# A nanobody against the thioredoxin domain of yeast EUG1

The surface covered by this nanobody lay on a thioredoxin domain of EUG1, a protein disulfide-isomerase from Saccharomyces cerevisiae. It was mostly loop, with part of a helix and a little strand, and it mixed charged and polar side chains with a few hydrophobic ones.

The target sequence was: YREGTAKPIVKSEEIPKEQKSNVYKIVGKTHDDIVHDDDKDVLVKYYATWCIHSKRFAPIYEEIANVLASDESVRDKILIAEVDSGANDILSFPVTGYPTIALYPAGNNSKPIIFNKIRNLEDVFEFIKESGT

The starting nanobody, a VHH of 120 residues, was: QVQLQESGGGLVQAGGSLRLSCAASGSTFRFILMGWYRQAPGKEREFVAGISSDGGAFYADSVKGRFTISRDNDTVYLQMNSLKPEDTAVYYCAASKLGGERHLREAKYWGQGTQVTVSS

Backbone model:
């Protein structure tokens, strides 16, 4: 805690020691550094653990990540990630509903592009293709 | 451009100590994970030690208790004590924007390597 400065408490989980899933776990203190990447598109699921729509989508999102991770042509060009909005404050992008799926194209230093279609594998892939680099 | 520069390698007798350093420069972001790999002649590159930006350190079983990794921002250090001839290798620094040992192994940023030779 630095002397002479006071910072508001910004909620963040601890940085995970392991990343066991192909869905990368973002926490509050890592969010902005991860989503603004010069080389990769970053797709983020902002979810809440109590939200039934988030729970129902979770296995589909996992499969999206697994498919992309297995494809050598794209796996180094996109990161599939998630953040628990109930446990982490993300001040740069206030979320108004759960789940929210947003794409940060490579080189983007501004607001992401919001997914507005039906939450299934095919529509998310099309969104990545159309809105990514 | 991001660059990693190792230093501190050399020749040392068994039982001796060396301290490796690796400084990262040219980054506009912070590395979540930094660490060390080594490659002996005729062998595959193997993990030695890693450290996260919050200070969490982890080690290969073969070096636990002898090697200590530490970090000051984007400079990482490896204190190597009780060195054995089996520790002879080129030591590579690696850095990742992402956490998790998998992402360090697949890291985008690597140093050129520094030779460590342990004589008996």
């Amino acid at each position: 805690y630095r002397e002479g400065t006071a910072k508001p408490i910004v909620k963040s989980e601890e940085i995970p020691k392991e990343q066991k899933s192909n869905v990368y776990k973002i926490v509050g203190k890592t969010h902005d550094d991860i989503v603004h990447d010069d080389d990769k598109d970053v797709l983020v699921k902002y979810y809440a653990t109590w939200c039934i729509h988030s729970k129902r989508f979770a296995p589909i999102y996992e499969e999206i990540a697994n498919v992309l991770a297995s494809d050598e042509s794209v796996r180094d060009k996109i990161l599939i990630a998630e953040v628990d909005s109930g446990a982490n404050d993300i001040l740069s992008f206030p979320v108004t509903g759960y789940p929210t799926i947003a794409l940060y194209p490579a080189g983007n230093n501004s607001k992401p592009i919001i997914f507005n279609k039906i939450r299934n594998l095919e529509d998310v892939f099309e969104f990545i293709k159309e809105s990514g680099t | 451009q991001v660059q990693l520069q190792e230093s501190g390698g050399g020749l040392v007798q068994a039982g001796g100590s060396l301290r490796l350093s690796c400084a990262a420069s040219g980054s506009t972001f912070r590395f979540i994970l930094m660490g060390w790999y080594r490659q002996a002649p005729g062998k595959e590159r193997e993990f030695v030690a890693g450290i996260s930006s919050d200070g969490g350190a982890f080690y290969a079983d073969s070096v636990k208790g002898r090697f200590t990794i530490s970090r000051d921002n984007d400079t990482v250090y490896l204190q190597m004590n009780s060195l054995k001839p089996e520790d002879t290798a080129v030591y590579y620094c690696a850095a990742s924007k992402l956490g998790g040992e998998r992402h360090l192994r697949e890291a985008k940023y690597w140093g050129q390597g520094t030779q460590v030779t342990v004589s008996s």

Numbering runs sequentially along each chain and follows no antibody scheme. All structures and effects on binding were computed, not measured.

At the outset, the binder's CDR3 supplied most of the interface. Its Leu98 rested against target Tyr24, Ile34 and Leu79, its Gly99 backbone hydrogen-bonded to that tyrosine, and its Lys97 paired with target Asp37. Each step applied one or more swaps to the incumbent, the best design so far.

## The CDR2 edge

The first step, Ala57Thr in CDR2, was predicted to stabilize the complex greatly. Alanine had made no steady contact, and threonine only grazed target Lys17. The gains lay elsewhere: binder Ile32 and Ser52 settled against target Ile15, and binder Asp54 hydrogen-bonded to its backbone, while binder Lys97 lost a hydrogen bond to the backbone of target Asp33. The branched threonine may have helped indirectly, by changing how CDR2 sat. This design became the incumbent.

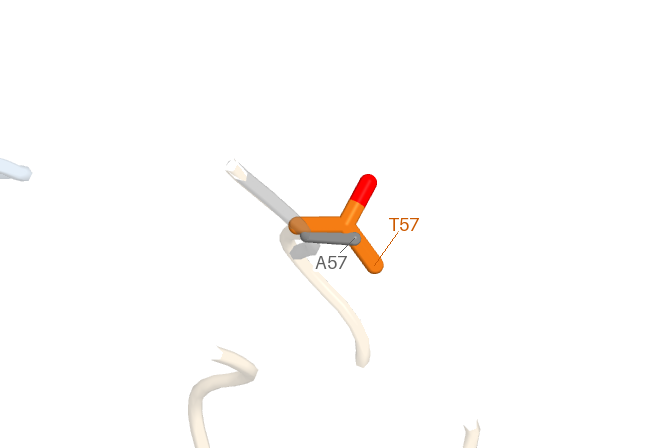
Ala57Thr, with the old binder laid onto the new pose, the old side chain gray and the new one orange; target residues, blue in other close-ups, are too distant to be drawn. Here and below, any dashes link polar atoms that lie close in one sampled model; the text counts only contacts that most of the models share.

## The hydrophobic patch and its polar rim

For predicted binding, the second step, Leu98Met, was strongly detrimental. Methionine still lay against target Tyr24 and Leu79 but lost Ile34. In this setting the flexible, unbranched chain apparently covered the hydrophobic patch less completely than leucine, which stayed.

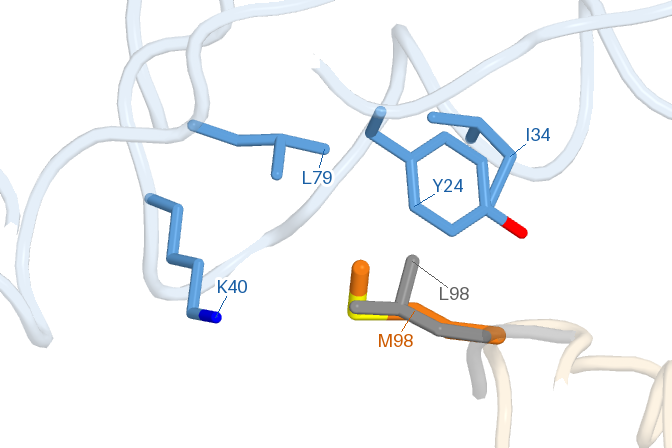
Leu98Met beside target Tyr24, Ile34, Lys40 and Leu79.

The third step combined Thr57Val, Gly99Glu and Glu101Asp, and the nanobody was expected to bind far worse. It could not be placed on the target with confidence, so there were no new contacts to read. In the incumbent, binder Gly99 and Glu101 had hydrogen-bonded through their backbones to target Tyr24 and Lys17, respectively. A side chain at 99 might have disturbed that arrangement, but no swap could be singled out, and none was kept.

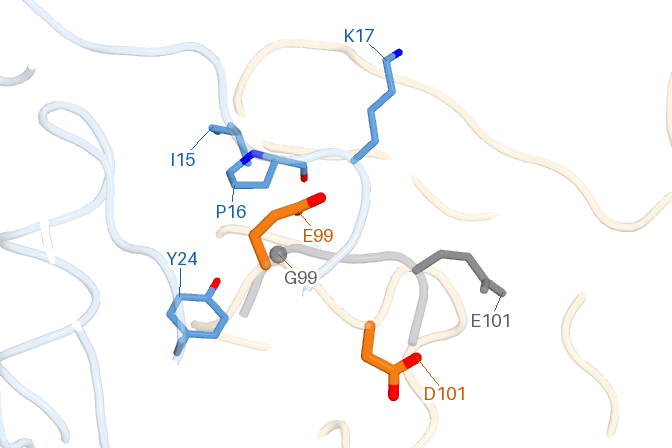
Gly99Glu and Glu101Asp with target Ile15, Pro16, Lys17 and Tyr24.

Asp54Glu, Thr57Tyr and Lys97His, the fourth step, severely destabilized the modelled complex. No reliable pose emerged. Binder Asp54 had formed a salt bridge with target Lys29, and binder Lys97 had bridged to target Asp37 and Asp39. Glutamate would push the carboxylate farther out, a mostly neutral histidine would answer the acids poorly, and tyrosine would add bulk at the edge. Any of these could have contributed, and the incumbent stood.

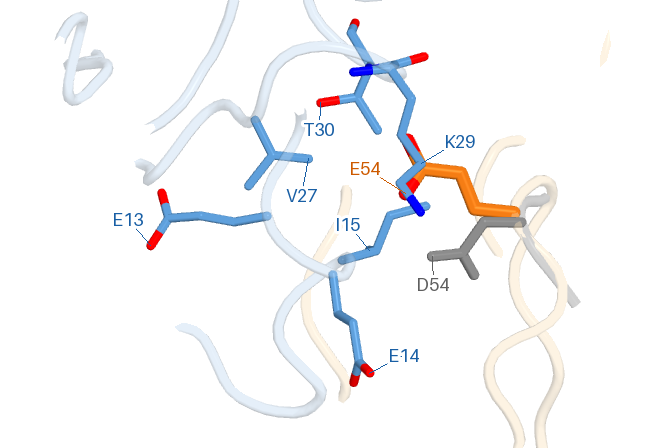
Asp54Glu, laid onto the earlier design's pose, near target Glu14, Ile15, Lys29 and Thr30.

As far as predicted binding went, Leu98Trp in the fifth step was highly detrimental. Leucine's fit against target Tyr24, Ile34 and Leu79 gave way to an uncertain placement of the whole nanobody. Hydrophobicity alone was evidently insufficient, and the rigid indole was probably too large for the site. The swap was dropped.

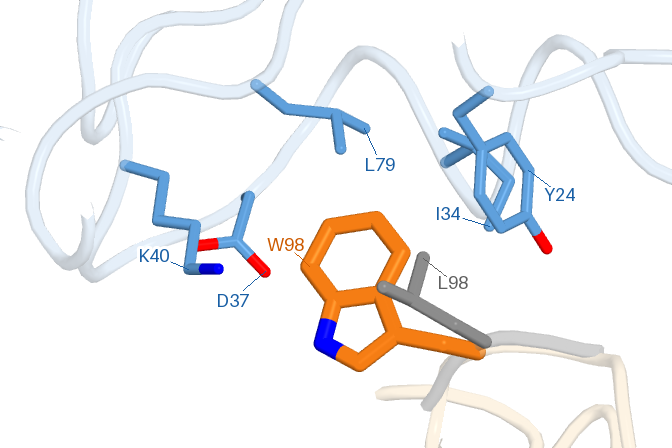
Leu98Trp among target Tyr24, Ile34, Asp37, Lys40 and Leu79.

In the sixth step, Ile32Val, Asp54Gln and Glu101Lys were predicted to make the nanobody bind much more weakly. Its position was again unresolved. Valine shortened a side chain that had touched target Ile15 and Thr30, glutamine removed the charge facing target Lys29, and lysine put a positive charge near target Lys17. Their effects could not be separated, and all were discarded.

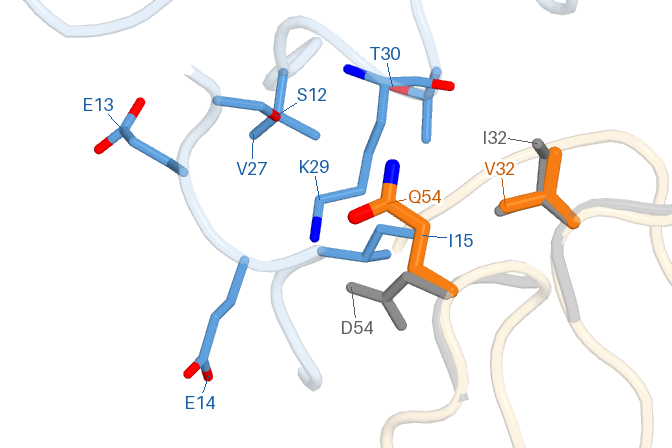
Asp54Gln and Ile32Val, laid onto the earlier design's pose, with target Ile15, Val27, Lys29 and Thr30.

## Around target Ile15

Ser52Ala, the seventh step, left the computed stability of the complex about the same. Alanine leaned on target Ile15 as serine had, suggesting that the hydroxyl contributed little. The incumbent kept its serine.

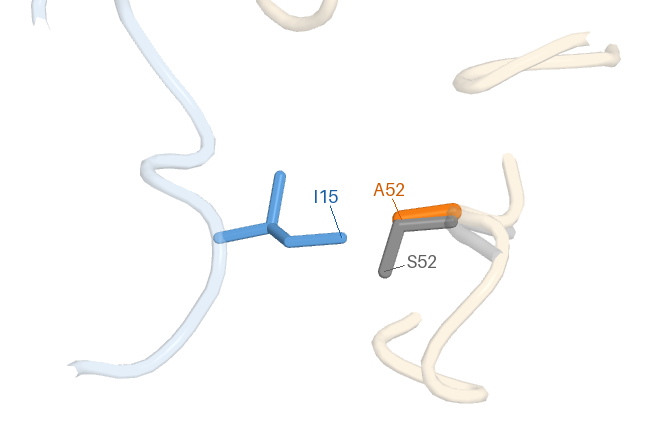
Ser52Ala next to target Ile15.

The eighth step, Ile32Val with Thr57Asp and Arg102Lys, was detrimental to predicted binding. Valine preserved the contacts with target Ile15 and Thr30, and aspartate merely brushed target Lys17, as threonine had. Arginine had skimmed target Gln19, Ser21 and Asn22, whereas lysine skimmed only Asn22. Elsewhere, binder Lys97 regained its hydrogen bond to the backbone of target Asp33 but lost its salt bridge to target Asp39. That exchange may have been costly, though it could not be traced to one swap. None was carried forward.

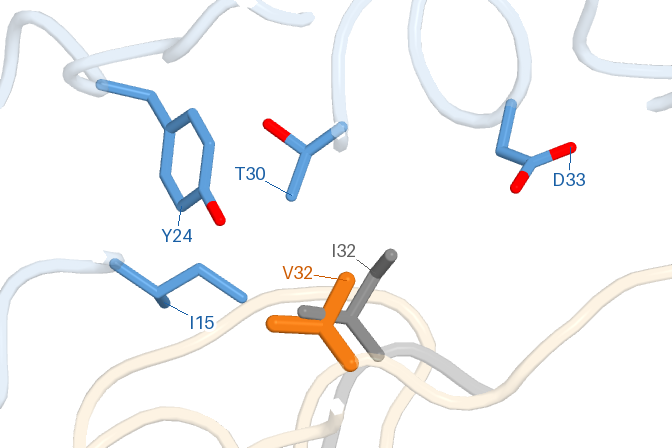
Ile32Val with target Ile15, Tyr24, Thr30 and Asp33.

## The CDR3 glycines and their neighbours

With Ser52Arg, Gly99Tyr and Gly100Phe in the ninth step, the nanobody was expected to bind far worse. It found no dependable pose. Binder Gly99 had hydrogen-bonded to target Tyr24, while binder Gly100 lay lightly along the target loop from Pro16 to Gln19. Aromatic rings could have crowded that close approach, and arginine may have suited target Ile15 poorly. The incumbent was unchanged.

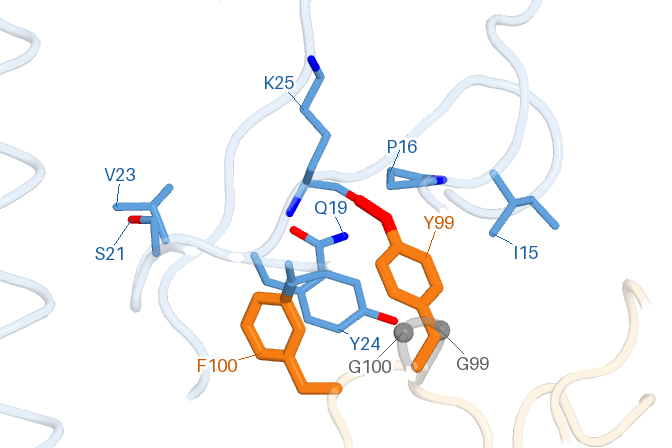
Gly99Tyr and Gly100Phe near target Ile15, Pro16, Gln19 and Tyr24.

The tenth step brought Arg30Tyr, Gly99Pro and Gly100Ser, and its predicted outcome was a much less stable complex. The geometry was too uncertain to interpret. Binder Arg30 had only grazed target Asp33, so the glycines were the likelier cause: proline removes the backbone NH and restricts the turn, and even serine disfavors some conformations open to glycine. The set was rejected.

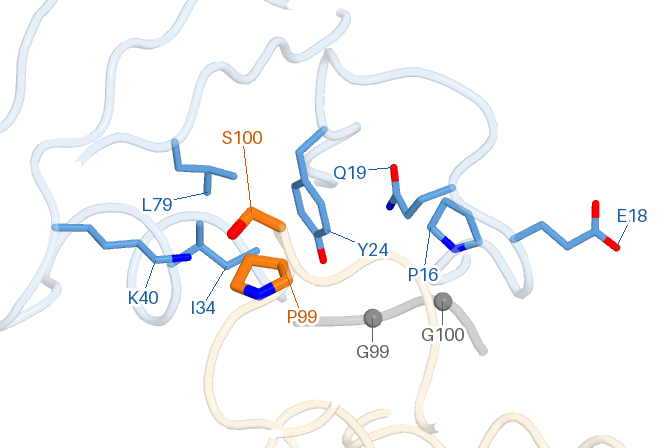
Gly99Pro and Gly100Ser, laid onto the earlier design's pose, with target Pro16, Glu18, Gln19 and Tyr24.

Gly100Ile, alone in the eleventh step, was very detrimental to modelled binding. Although glycine had made only glancing contact with target Pro16 through Gln19, replacing it left no convincing placement. Its value probably lay in its small size or backbone freedom, both lost with isoleucine. Glycine stayed.

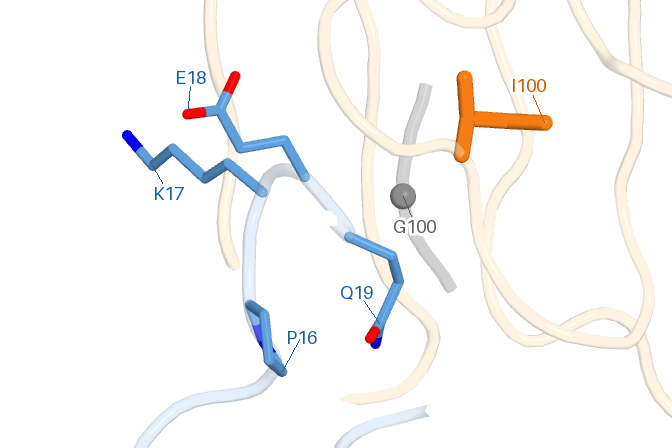
Gly100Ile alongside target Pro16, Lys17, Glu18 and Gln19.

In the twelfth step, Phe58Tyr, Lys97Tyr and Leu98Trp made the predicted binding far weaker. No trustworthy pose remained. Binder Phe58 had rested on target Lys17, and tyrosine at 97 could not reproduce the salt bridges to target Asp37 and Asp39. Since Leu98Trp had been damaging by itself, however, the step said little about either tyrosine. The incumbent held.

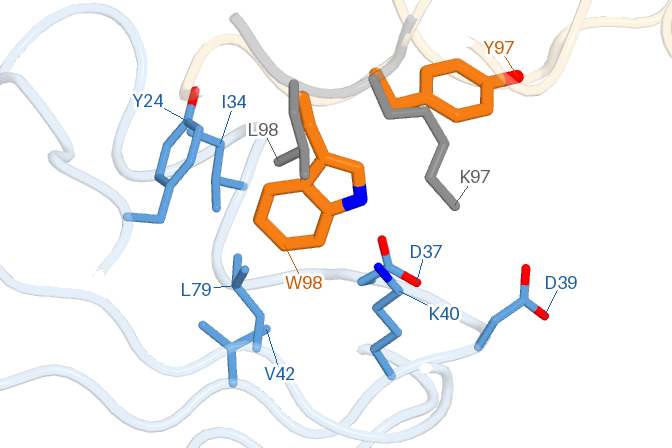
Leu98Trp and Lys97Tyr, laid onto the earlier design's pose, with target Tyr24, Ile34, Asp37, Asp39 and Leu79.

## The target loop from Ile15 to Asn22

The thirteenth step, Ser52Leu, was predicted to stabilize the complex. Serine had packed only against target Ile15, whereas leucine also reached target Lys17. The added nonpolar contact plausibly outweighed the loss of the backbone hydrogen bond between binder Glu101 and that lysine. Leu52 joined Thr57 in the new incumbent.

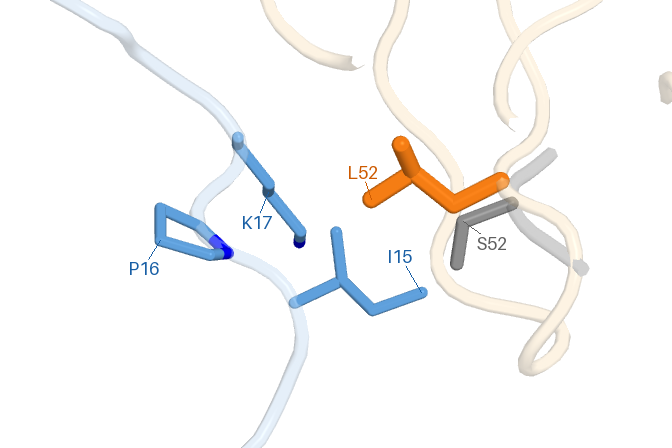
Ser52Leu with target Ile15, Pro16 and Lys17.

For computed binding, the fourteenth step, Ser53Thr with Arg102Tyr and Tyr109Phe, was strongly detrimental. Binder position 53 still just brushed target Ile15, and 109 still had no steady contact. In this incumbent, however, binder Arg102 had hydrogen-bonded to target Asn22 and the backbones of target Gln19 and Ser21, while tyrosine only grazed Gln19. Binder Ile32 also lost target Ile15, and the backbone hydrogen bond to target Tyr24 moved from binder Gly99 to Leu98. Losing the guanidinium group was a plausible cause, though not an isolated one. These swaps were set aside.

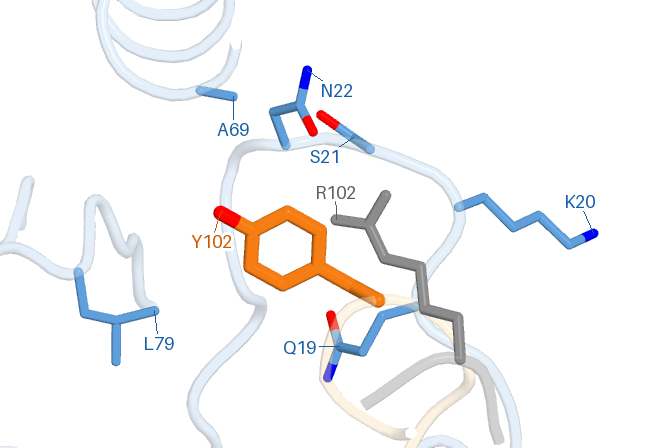
Arg102Tyr near target Gln19, Lys20, Ser21 and Asn22.

## The patch around target Tyr24 and Ile34

The fifteenth step combined Leu33Ala, Leu98Met and His103Tyr, and the nanobody was expected to bind better. Binder position 33 made no steady target contact before or after. Tyrosine lay against target Gln19 and Tyr24 as histidine had, and binder Glu101 recovered its backbone hydrogen bond with target Lys17. Methionine now matched leucine's coverage of target Tyr24, Leu79 and Ile34, the last of which it had missed in the second step. The accompanying swaps, or the Leu52 acquired since, may have let CDR3 seat differently. No single swap could take the credit, and all three entered the incumbent.

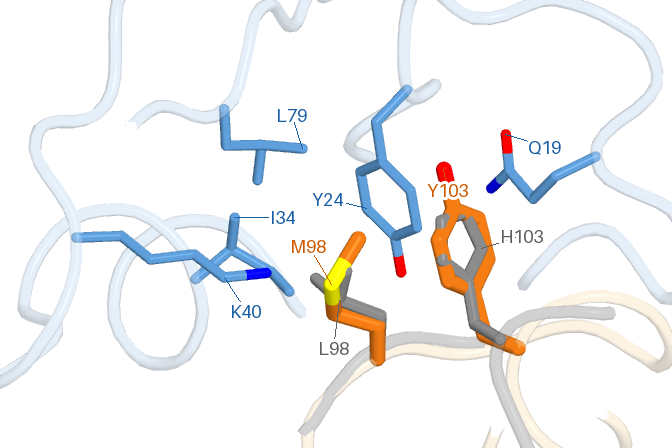
Leu98Met and His103Tyr with target Gln19, Tyr24, Ile34, Lys40 and Leu79.

Met98Asp, the sixteenth step, greatly destabilized the predicted complex. Aspartate gave up methionine's hydrophobic contacts and lay against target Asp37, with target Asp39 also close, probably causing repulsion. The pose shifted, bringing binder Tyr103 onto target Lys17 and Glu18. Binder Ile32 lost its contact with target Ile34, binder Lys97 its salt bridge to target Asp37, and binder Gly99 its hydrogen bond to target Tyr24. Methionine was retained.

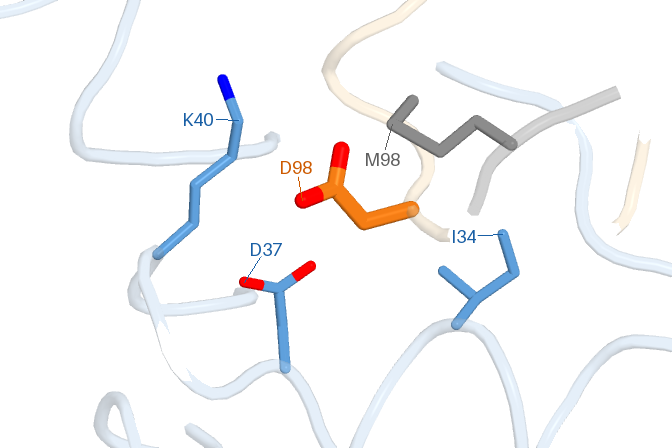
Met98Asp, with the old binder laid onto the new pose, beside target Ile34, Asp37 and Lys40.

## The whole interface

The best design came from the fifteenth step and carried Leu33Ala, Ser52Leu, Ala57Thr, Leu98Met and His103Tyr. Its interface was modelled with confidence, and it was predicted to bind far better than the starting nanobody.

Its sequence was: QVQLQESGGGLVQAGGSLRLSCAASGSTFRFIAMGWYRQAPGKEREFVAGILSDGGTFYADSVKGRFTISRDNDTVYLQMNSLKPEDTAVYYCAASKMGGERYLREAKYWGQGTQVTVSS

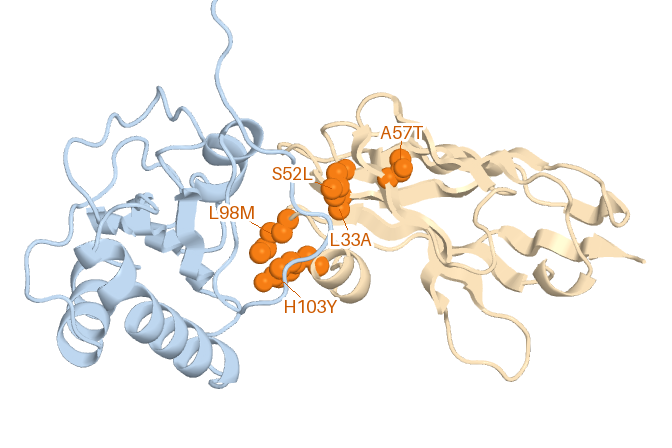
The whole final complex, with the target pale blue, the binder pale orange and the side chains that differ from the start as orange spheres.

The predictions favored a medium-sized hydrophobic side chain at binder position 98, covering target Tyr24, Ile34 and Leu79 together. Leucine did this, while methionine did so only alongside other changes. Around it, the best design kept glycines at 99 and 100, a backbone hydrogen bond from 101 to target Lys17, and an aromatic ring at 103 against target Gln19 and Tyr24. Near target Ile15 and Lys17, the predictions favored leucine at binder 52 and threonine at 57, each supported by a lone swap, with binder Ile32 and Phe58 adding nonpolar contact.

At the rim, the favored design matched charges: binder Lys97 with target Asp37 and Asp39, binder Asp54 with target Lys29, and binder Arg30 with target Asp33. Binder Arg102 supplied hydrogen bonds to target Ser21 and Asn22. These positions were changed only in combinations, so their individual importance was less certain. The predictions argued most clearly against tryptophan or aspartate at binder 98 and isoleucine at 100, and they disfavored every combination that replaced either glycine or removed a paired charge.